Q: What chemical problem does this site pose?

A: The target, a bacterial 4Fe-4S ferredoxin-type domain-containing protein, presents a strand among loops that mix greasy and charged side chains. A binder must cover the nonpolar surface without stranding polar groups. The structures and binding effects discussed here, however plausible, are computed rather than measured.

Q: These are the starting sequences, each numbered sequentially along its chain.

Target: MQLKMPWIDRALCKRELDCKAALNCKKKAFHVQPASMDEPGLAAEFPLIDLEECKRCGDCEKACANHAVKMI

Nanobody binder: QVKLEESGGGLVQAGRSLRLSCAASEHLSSDYMVGWFRQAPGKERESVAVILGRRGTTSYADSVKGRFTISRDNAKKTLYLQMNSLKPEDTAVYYCAALRGLYLDDASWGQGTQVTVSS

A model of the two together, with the target as the first chain:
């Protein structure tokens, strides 16, 4: 069994506030924050992954329609 | 960006041991994942051993568990991979890596060190 971890390809990530990878992470290890708390509708910051909480299940890779999350 | 330099590779007989070193140009804070990866000819790069996050939890690929040990010496800014009971299947270029936030474009990689295990 290979040791794989989630990686974010920022060139493919669209920085969506309703990021499906974050919404589908059961351990809440995949975090998305708005770029501005004062201006709704702005793009999110690039996601962050808390490796201590991540269980490396791969759900985030499957959920991202932009293919910006890769298990490597 | 952090510069990483691997050393300690070479040609060894199966069953013997090697210790790889990875010198970092600066201290790596606890928000870095650090680890060893390897790539055999014609194969994809694979994770071998990693030290994760603030707790320093170690994880190993199943193929090396029980034989390889990852460690770090923060005073020397150095990451180690102790490789015992080497097998020909361990033959690869070994890379150390350091990453923040797991962004593909922000990973720091060393140049690699060749490990060749003869039967």
């Amino acid at each position: 069994m290979q040791l794989k971890m989630p990686w974010i390809d920022r060139a493919l990530c669209k920085r969506e506030l309703d990021c499906k990878a974050a919404l589908n992470c059961k351990k809440k290890a995949f975090h998305v924050q708005p770029a501005s708390m004062d201006e709704p509708g702005l793009a999110a910051e690039f996601p962050l992954i808390d490796l201590e909480e991540c269980k490396r299940c791969g759900d985030c890779e499957k959920a991202c329609a932009n293919h910006a999350v890769k298990m490597i | 960006q952090v510069k990483l330099e691997e050393s300690g590779g070479g040609l060894v007989q199966a069953g013997r041991s090697l210790r790889l070193s990875c010198a970092a140009s600066e201290h790596l804070s606890s928000d870095y994942m650090v680890g060893w990866f390897r790539q055999a000819p014609g194969k994809e790069r694979e994770s071998v051993a990693v030290i994760l996050g603030r707790r320093g939890t170690t994880s190993y690929a199943d193929s090396v568990k029980g034989r390889f040990t990852i460690s770090r010496d923060n005073a020397k800014k150095t990451l180690y991979l102790q490789m015992n009971s080497l097998k020909p299947e361990d033959t690869a270029v070994y890379y150390c890596a350091a990453l923040r936030g797991l962004y593909l474009d922000d990973a720091s990689w060393g140049q690699g060190t060749q490990v060749t295990v003869s039967s």

The best design so far is the reference, and residues are the binder's unless labelled as the target's. Does Leu52Lys + Leu102Val favour or disfavour binding?

A: Neither, in the prediction, so the starting design remains the reference. Leu52 in CDR2 rests on target Leu51, while Leu102 in CDR3 meets target Pro6, Ile49 and Leu51. The variant cannot be placed reliably, leaving its tolerance of these mutations unexplained.

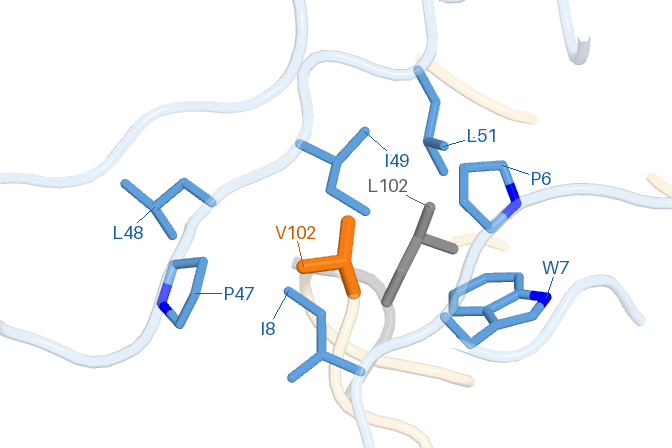
Leu102Val near target Pro6, Ile49 and Leu51, with the old side chain gray, the new orange and the target blue. These views use one predicted model apiece and draw its polar contacts as dashes; some don't hold up in repeat predictions, and the text doesn't count them.

Q: Is binding gained or reduced with Tyr103Met + Asp105Gln?

A: Predicted binding is reduced. In CDR3, Tyr103 lies against target Ile8, Arg10, Phe46 and Leu48 and hydrogen-bonds to target Pro47's backbone; Asp105 forms a salt bridge with target Arg10. The new pose is uncertain, but losing the ring, hydroxyl or charge could each matter.

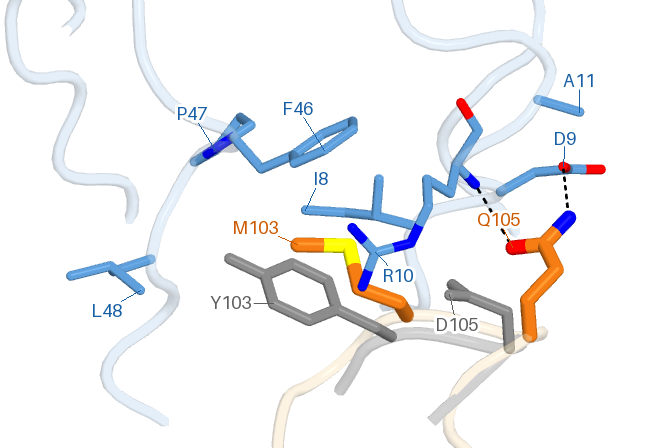
Tyr103Met + Asp105Gln near target Ile8, Arg10 and Phe46.

Q: Does the Tyr32Phe variant bind less or more avidly than the reference?

A: About equally avidly, as modelled, and it is not kept. Tyr32 in CDR1 has no consistent target contact, so its hydroxyl may be dispensable here, though the variant's placement is unclear.

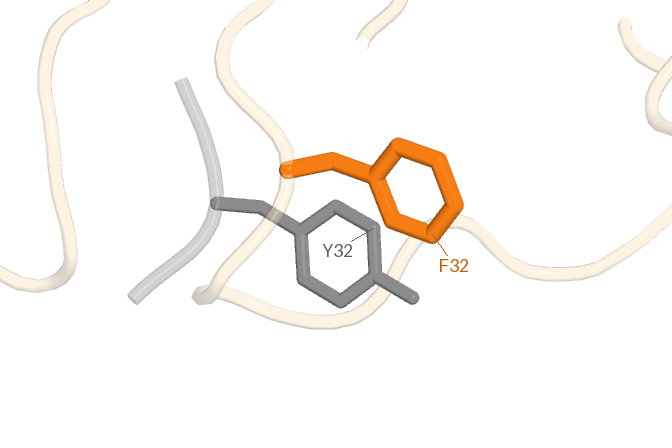
Tyr32Phe, with no target residue close enough to draw.

Q: Would Thr57Arg + Tyr103Arg bind more weakly or more strongly?

A: More weakly, the prediction suggests. Thr57 in CDR2 only grazes target Glu52. No dependable pose emerges, but Arg103 would bring positive charge to a largely nonpolar patch beside target Arg10.

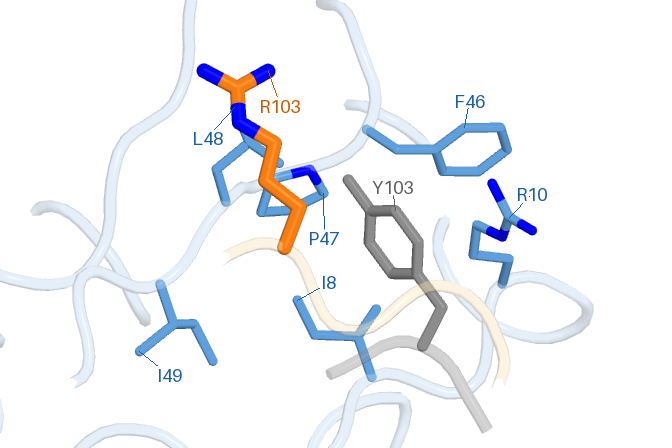
Tyr103Arg overlaid on the reference pose, near target Arg10 and Phe46.

Q: Does Arg54Lys + Gly56Leu, in CDR2, favour or disfavour binding?

A: It is predicted to do neither, and the reference stands. Lys54 retains the backbone hydrogen bond to target Glu52, which needs no particular side chain. Position 56 loses its marginal touch on that glutamate, while Leu52 picks up target Met5.

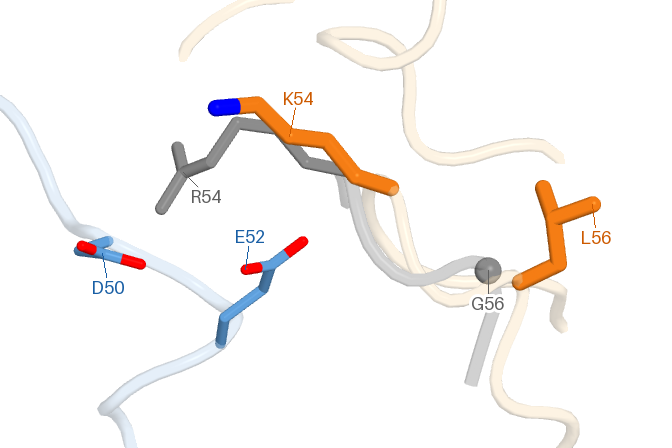
Arg54Lys + Gly56Leu near target Asp50 and Glu52.

Q: Is binding gained or reduced with Arg54Leu + Tyr103Ile?

A: Reduced, by prediction, with no trustworthy pose. Leu54 could in principle keep the backbone bond, so suspicion falls on Ile103, which lacks tyrosine's flat ring and hydroxyl.

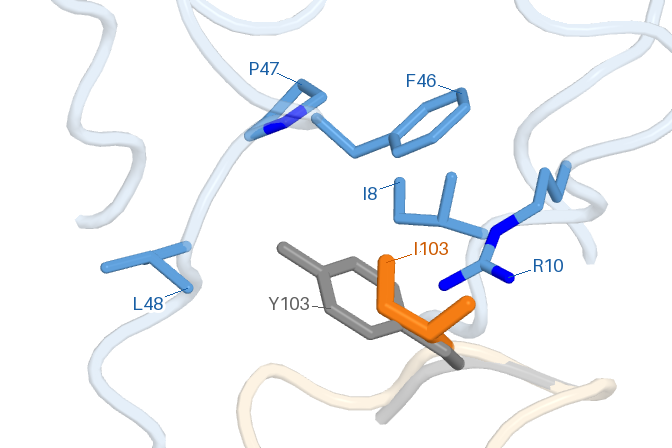
Tyr103Ile near target Ile8, Arg10 and Phe46.

Q: Does Thr57Pro + Tyr103Arg bind less or more avidly?

A: Less avidly, as computed, and the pose is unresolved. Arg103 fares poorly with either substitution at 57, suggesting it is the shared problem, although proline could also distort CDR2.

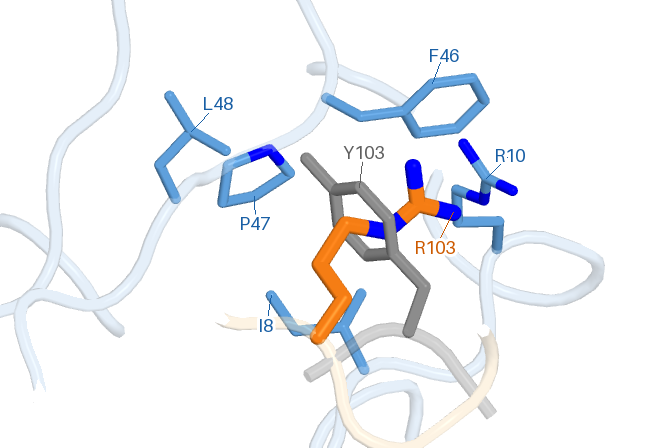
Tyr103Arg overlaid on the reference pose, near target Ile8 and Arg10.

Q: Would Leu102Tyr + Tyr103Trp be weaker or stronger?

A: Weaker is the expectation. Both side chains grow where CDR3 meets the target strand, and might crowd the backbone pairing of position 102 with target Ile8. Without a reliable pose, that remains a guess.

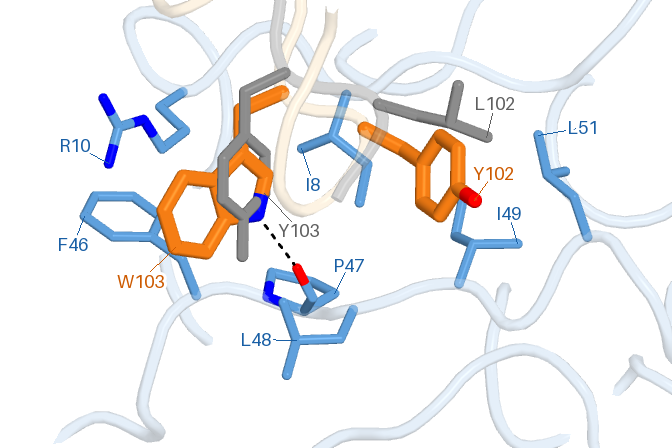
Leu102Tyr + Tyr103Trp near target Ile8, Phe46 and Ile49.

Q: Does Leu102Pro + Leu104Ile favour or disfavour binding?

A: It greatly favours predicted binding and becomes the reference. Both CDR3 positions keep their backbone hydrogen bonds to target Ile8. Pro102 trades target Pro6 and Leu51 for packing against target Ile8 and Leu48, retaining target Ile49. Ile104 adds target Ile8 to its contacts with target Trp7 and Asp9.

Meanwhile, Met33 leaves target Leu51, and Tyr32 reaches target Ile49, Leu51 and the Pro6 backbone. Proline's rigidity and isoleucine's strand preference may hold the loop in its binding shape, but their contributions cannot be separated.

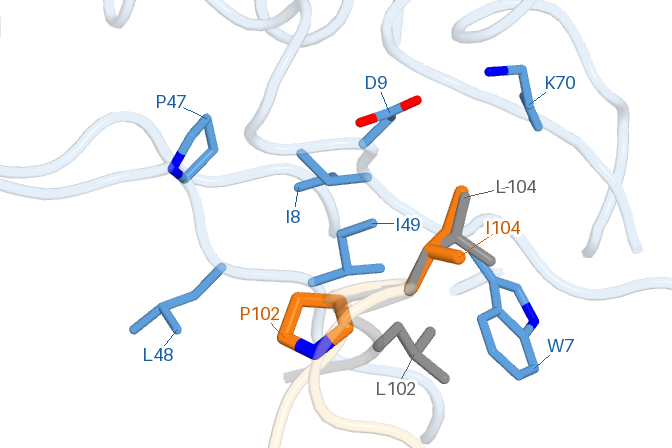
Leu102Pro + Leu104Ile near target Trp7, Ile8 and Ile49.

Q: Is binding gained or reduced with Ser59Pro?

A: Neither; the prediction is about unchanged, so Ser59 stays. Either residue at this CDR2 position touches target Leu3. New contacts, including a salt bridge from Arg55 to target Glu53, may offset the loss of Tyr32's interactions.

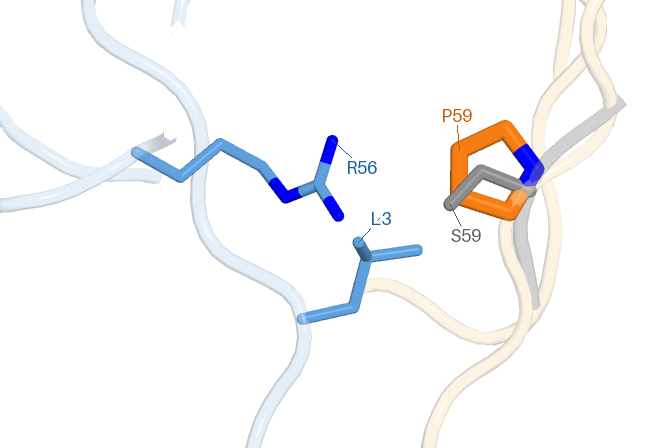
Ser59Pro near target Leu3 and Arg56.

Q: Does Arg55Thr + Tyr103Glu bind less or more avidly?

A: Far less avidly, in the model. Arg55 in CDR2 lay against target Glu52, and threonine gives up its reach and complementary charge. Glu103 would put a carboxylate against target Ile8 and Phe46, a plausible penalty despite target Arg10 nearby. The pose itself is uncertain.

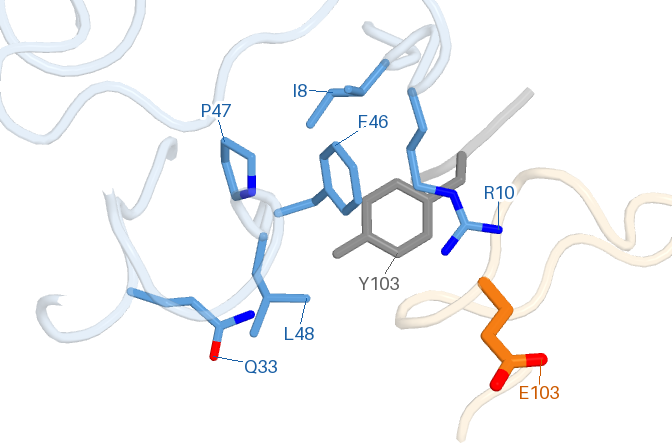
Tyr103Glu overlaid on the reference pose, near target Ile8, Arg10 and Phe46.

Q: Would Leu99Phe + Pro102Val be weaker or stronger?

A: Probably weaker, by prediction. Phe99 in CDR3 touches target Trp7, as leucine did. Val102 keeps the backbone pairing but swaps target Leu48 for Leu51, and Tyr32 loses its contacts despite gains elsewhere. Extra bulk at 99 or a looser loop could be responsible.

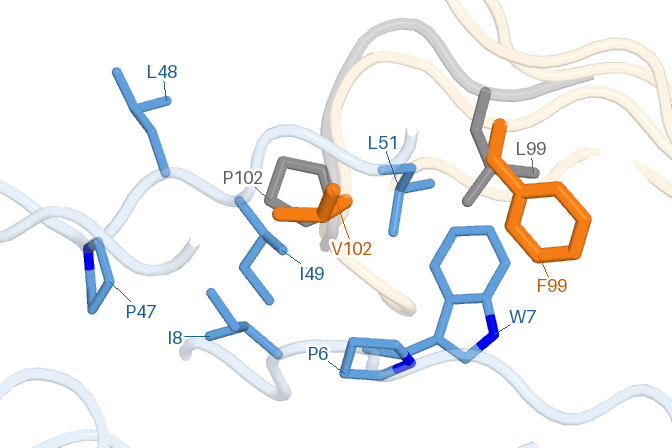
Leu99Phe + Pro102Val near target Trp7, Ile8 and Ile49.

Q: Does Leu99Ser favour or disfavour binding?

A: It favours predicted binding and is carried forward. Ser99 still touches target Trp7, and Tyr32 now does too, although Met33 loses target Met5 and framework Phe37 loses target Trp7. The smaller side chain may give the aromatic rings room to meet.

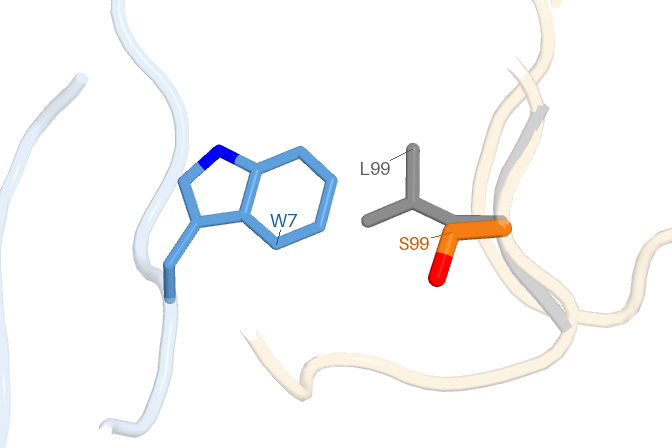
Leu99Ser beside target Trp7.

Q: Is binding gained or reduced with Tyr32Phe + Ser59Arg?

A: Reduced, as modelled. Phe32 holds none of tyrosine's contacts with target Pro6, Trp7, Ile49 and Leu51, and Pro102 stops packing on target Ile8. Arg59 still meets target Leu3 but sits close to target Arg56, where repulsion may unsettle the interface.

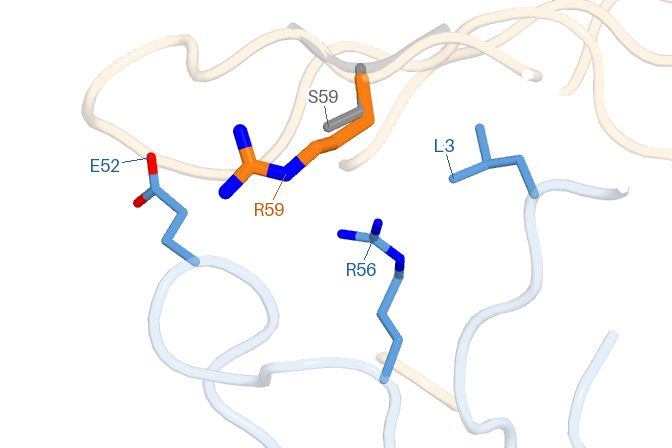
Ser59Arg near target Leu3, Glu52 and Arg56.

Q: Does Ser59Tyr + Tyr103Ile bind less or more avidly?

A: Much less avidly, the prediction says, with no settled pose. Ile103 again removes the ring and the hydroxyl available to target Pro47, while Tyr59 adds bulk near target Leu3. Either could contribute.

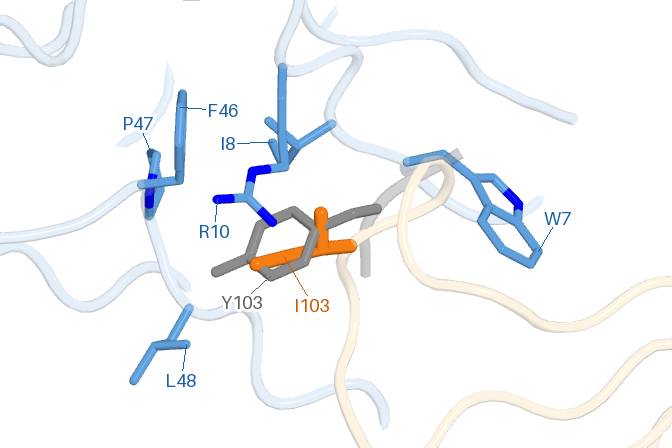
Tyr103Ile near target Ile8, Arg10 and Phe46.

Q: Would Tyr32Phe + Thr57Ile be weaker or stronger?

A: Stronger, as predicted, and this becomes the reference. Phe32 gives up the hydrogen bond to target Pro6 but keeps packing on target Trp7, Ile49 and Leu51. Ile57 replaces a hydrogen bond to target Glu52 with packing against it. Ser59 gains a hydrogen bond to target Arg56, and Ile104 reaches target Ile72. Nonpolar contact may outweigh the lost bonds, but Phe32's mixed results mean it cannot be credited alone.

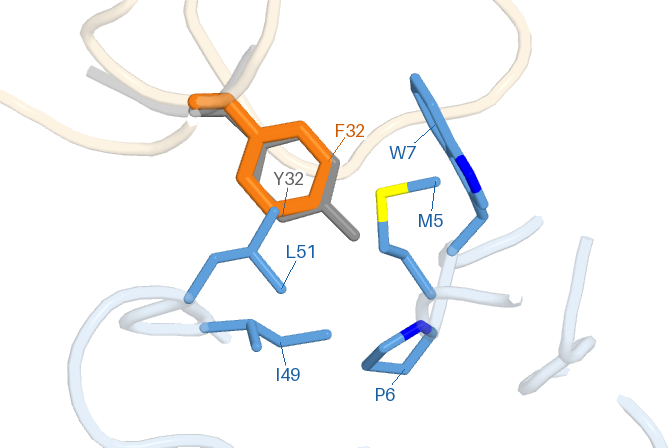
Tyr32Phe near target Trp7, Ile49 and Leu51.

Q: Does Met33Tyr, in CDR1, favour or disfavour binding?

A: It strongly disfavours predicted binding. Met33 touches target Trp7; tyrosine adds target Met5, Pro6 and Leu51, plus a hydrogen bond to that proline's backbone. However, Phe32 loses target Trp7, Leu52 shifts from target Leu51 to Met5, and Arg55 loses its backbone bond to target Glu52. The ring seems to gain contacts by displacing its neighbours.

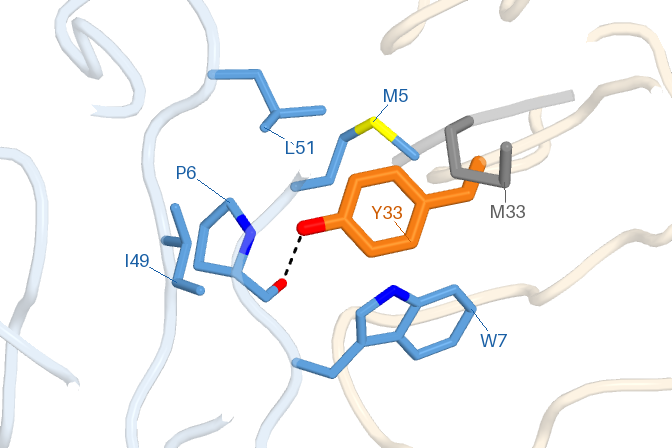
Met33Tyr near target Met5, Pro6, Trp7 and Leu51.

Q: Which design is best overall?

A: The one carrying Tyr32Phe + Thr57Ile + Leu99Ser + Leu102Pro + Leu104Ile. It is predicted to bind far better than the start, with a confidently modelled interface.

Final binder: QVKLEESGGGLVQAGRSLRLSCAASEHLSSDFMVGWFRQAPGKERESVAVILGRRGITSYADSVKGRFTISRDNAKKTLYLQMNSLKPEDTAVYYCAASRGPYIDDASWGQGTQVTVSS

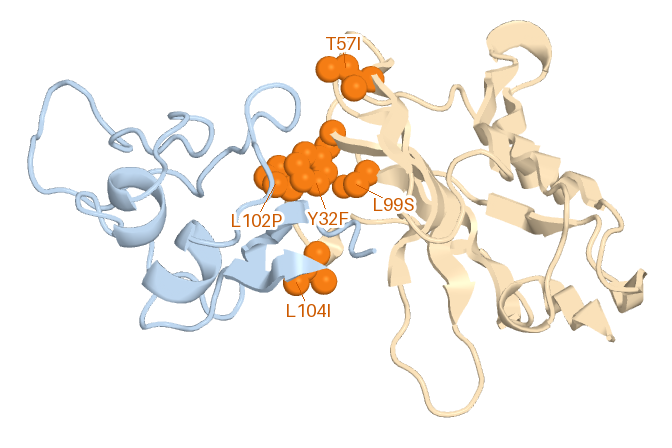
The final complex, with the target pale blue, the binder pale orange and changed side chains as orange spheres.

Q: What does this target want from a binder?

A: The predictions favour a CDR3 that pairs its backbone with target Ile8, using Pro102 and Ile104 together for compact nonpolar packing. Between them, Tyr103 covers target Ile8, Arg10 and Phe46. Every variant replacing it fares worse, though each carries another mutation too.

Around target Trp7, they favour an aromatic ring at 32, flexible methionine at 33 and small serine at 99. At the edges, Asp105 and Asp106 complement target Arg10, Arg55 and Ile57 meet target Glu52, and Val50 and Leu52 cover nonpolar surface.

They argue against tyrosine at 33 and, less directly, against extra bulk at 99 or 102 and positive charge at 59 or 103. An added contact appears useful only if the neighbouring residues still fit.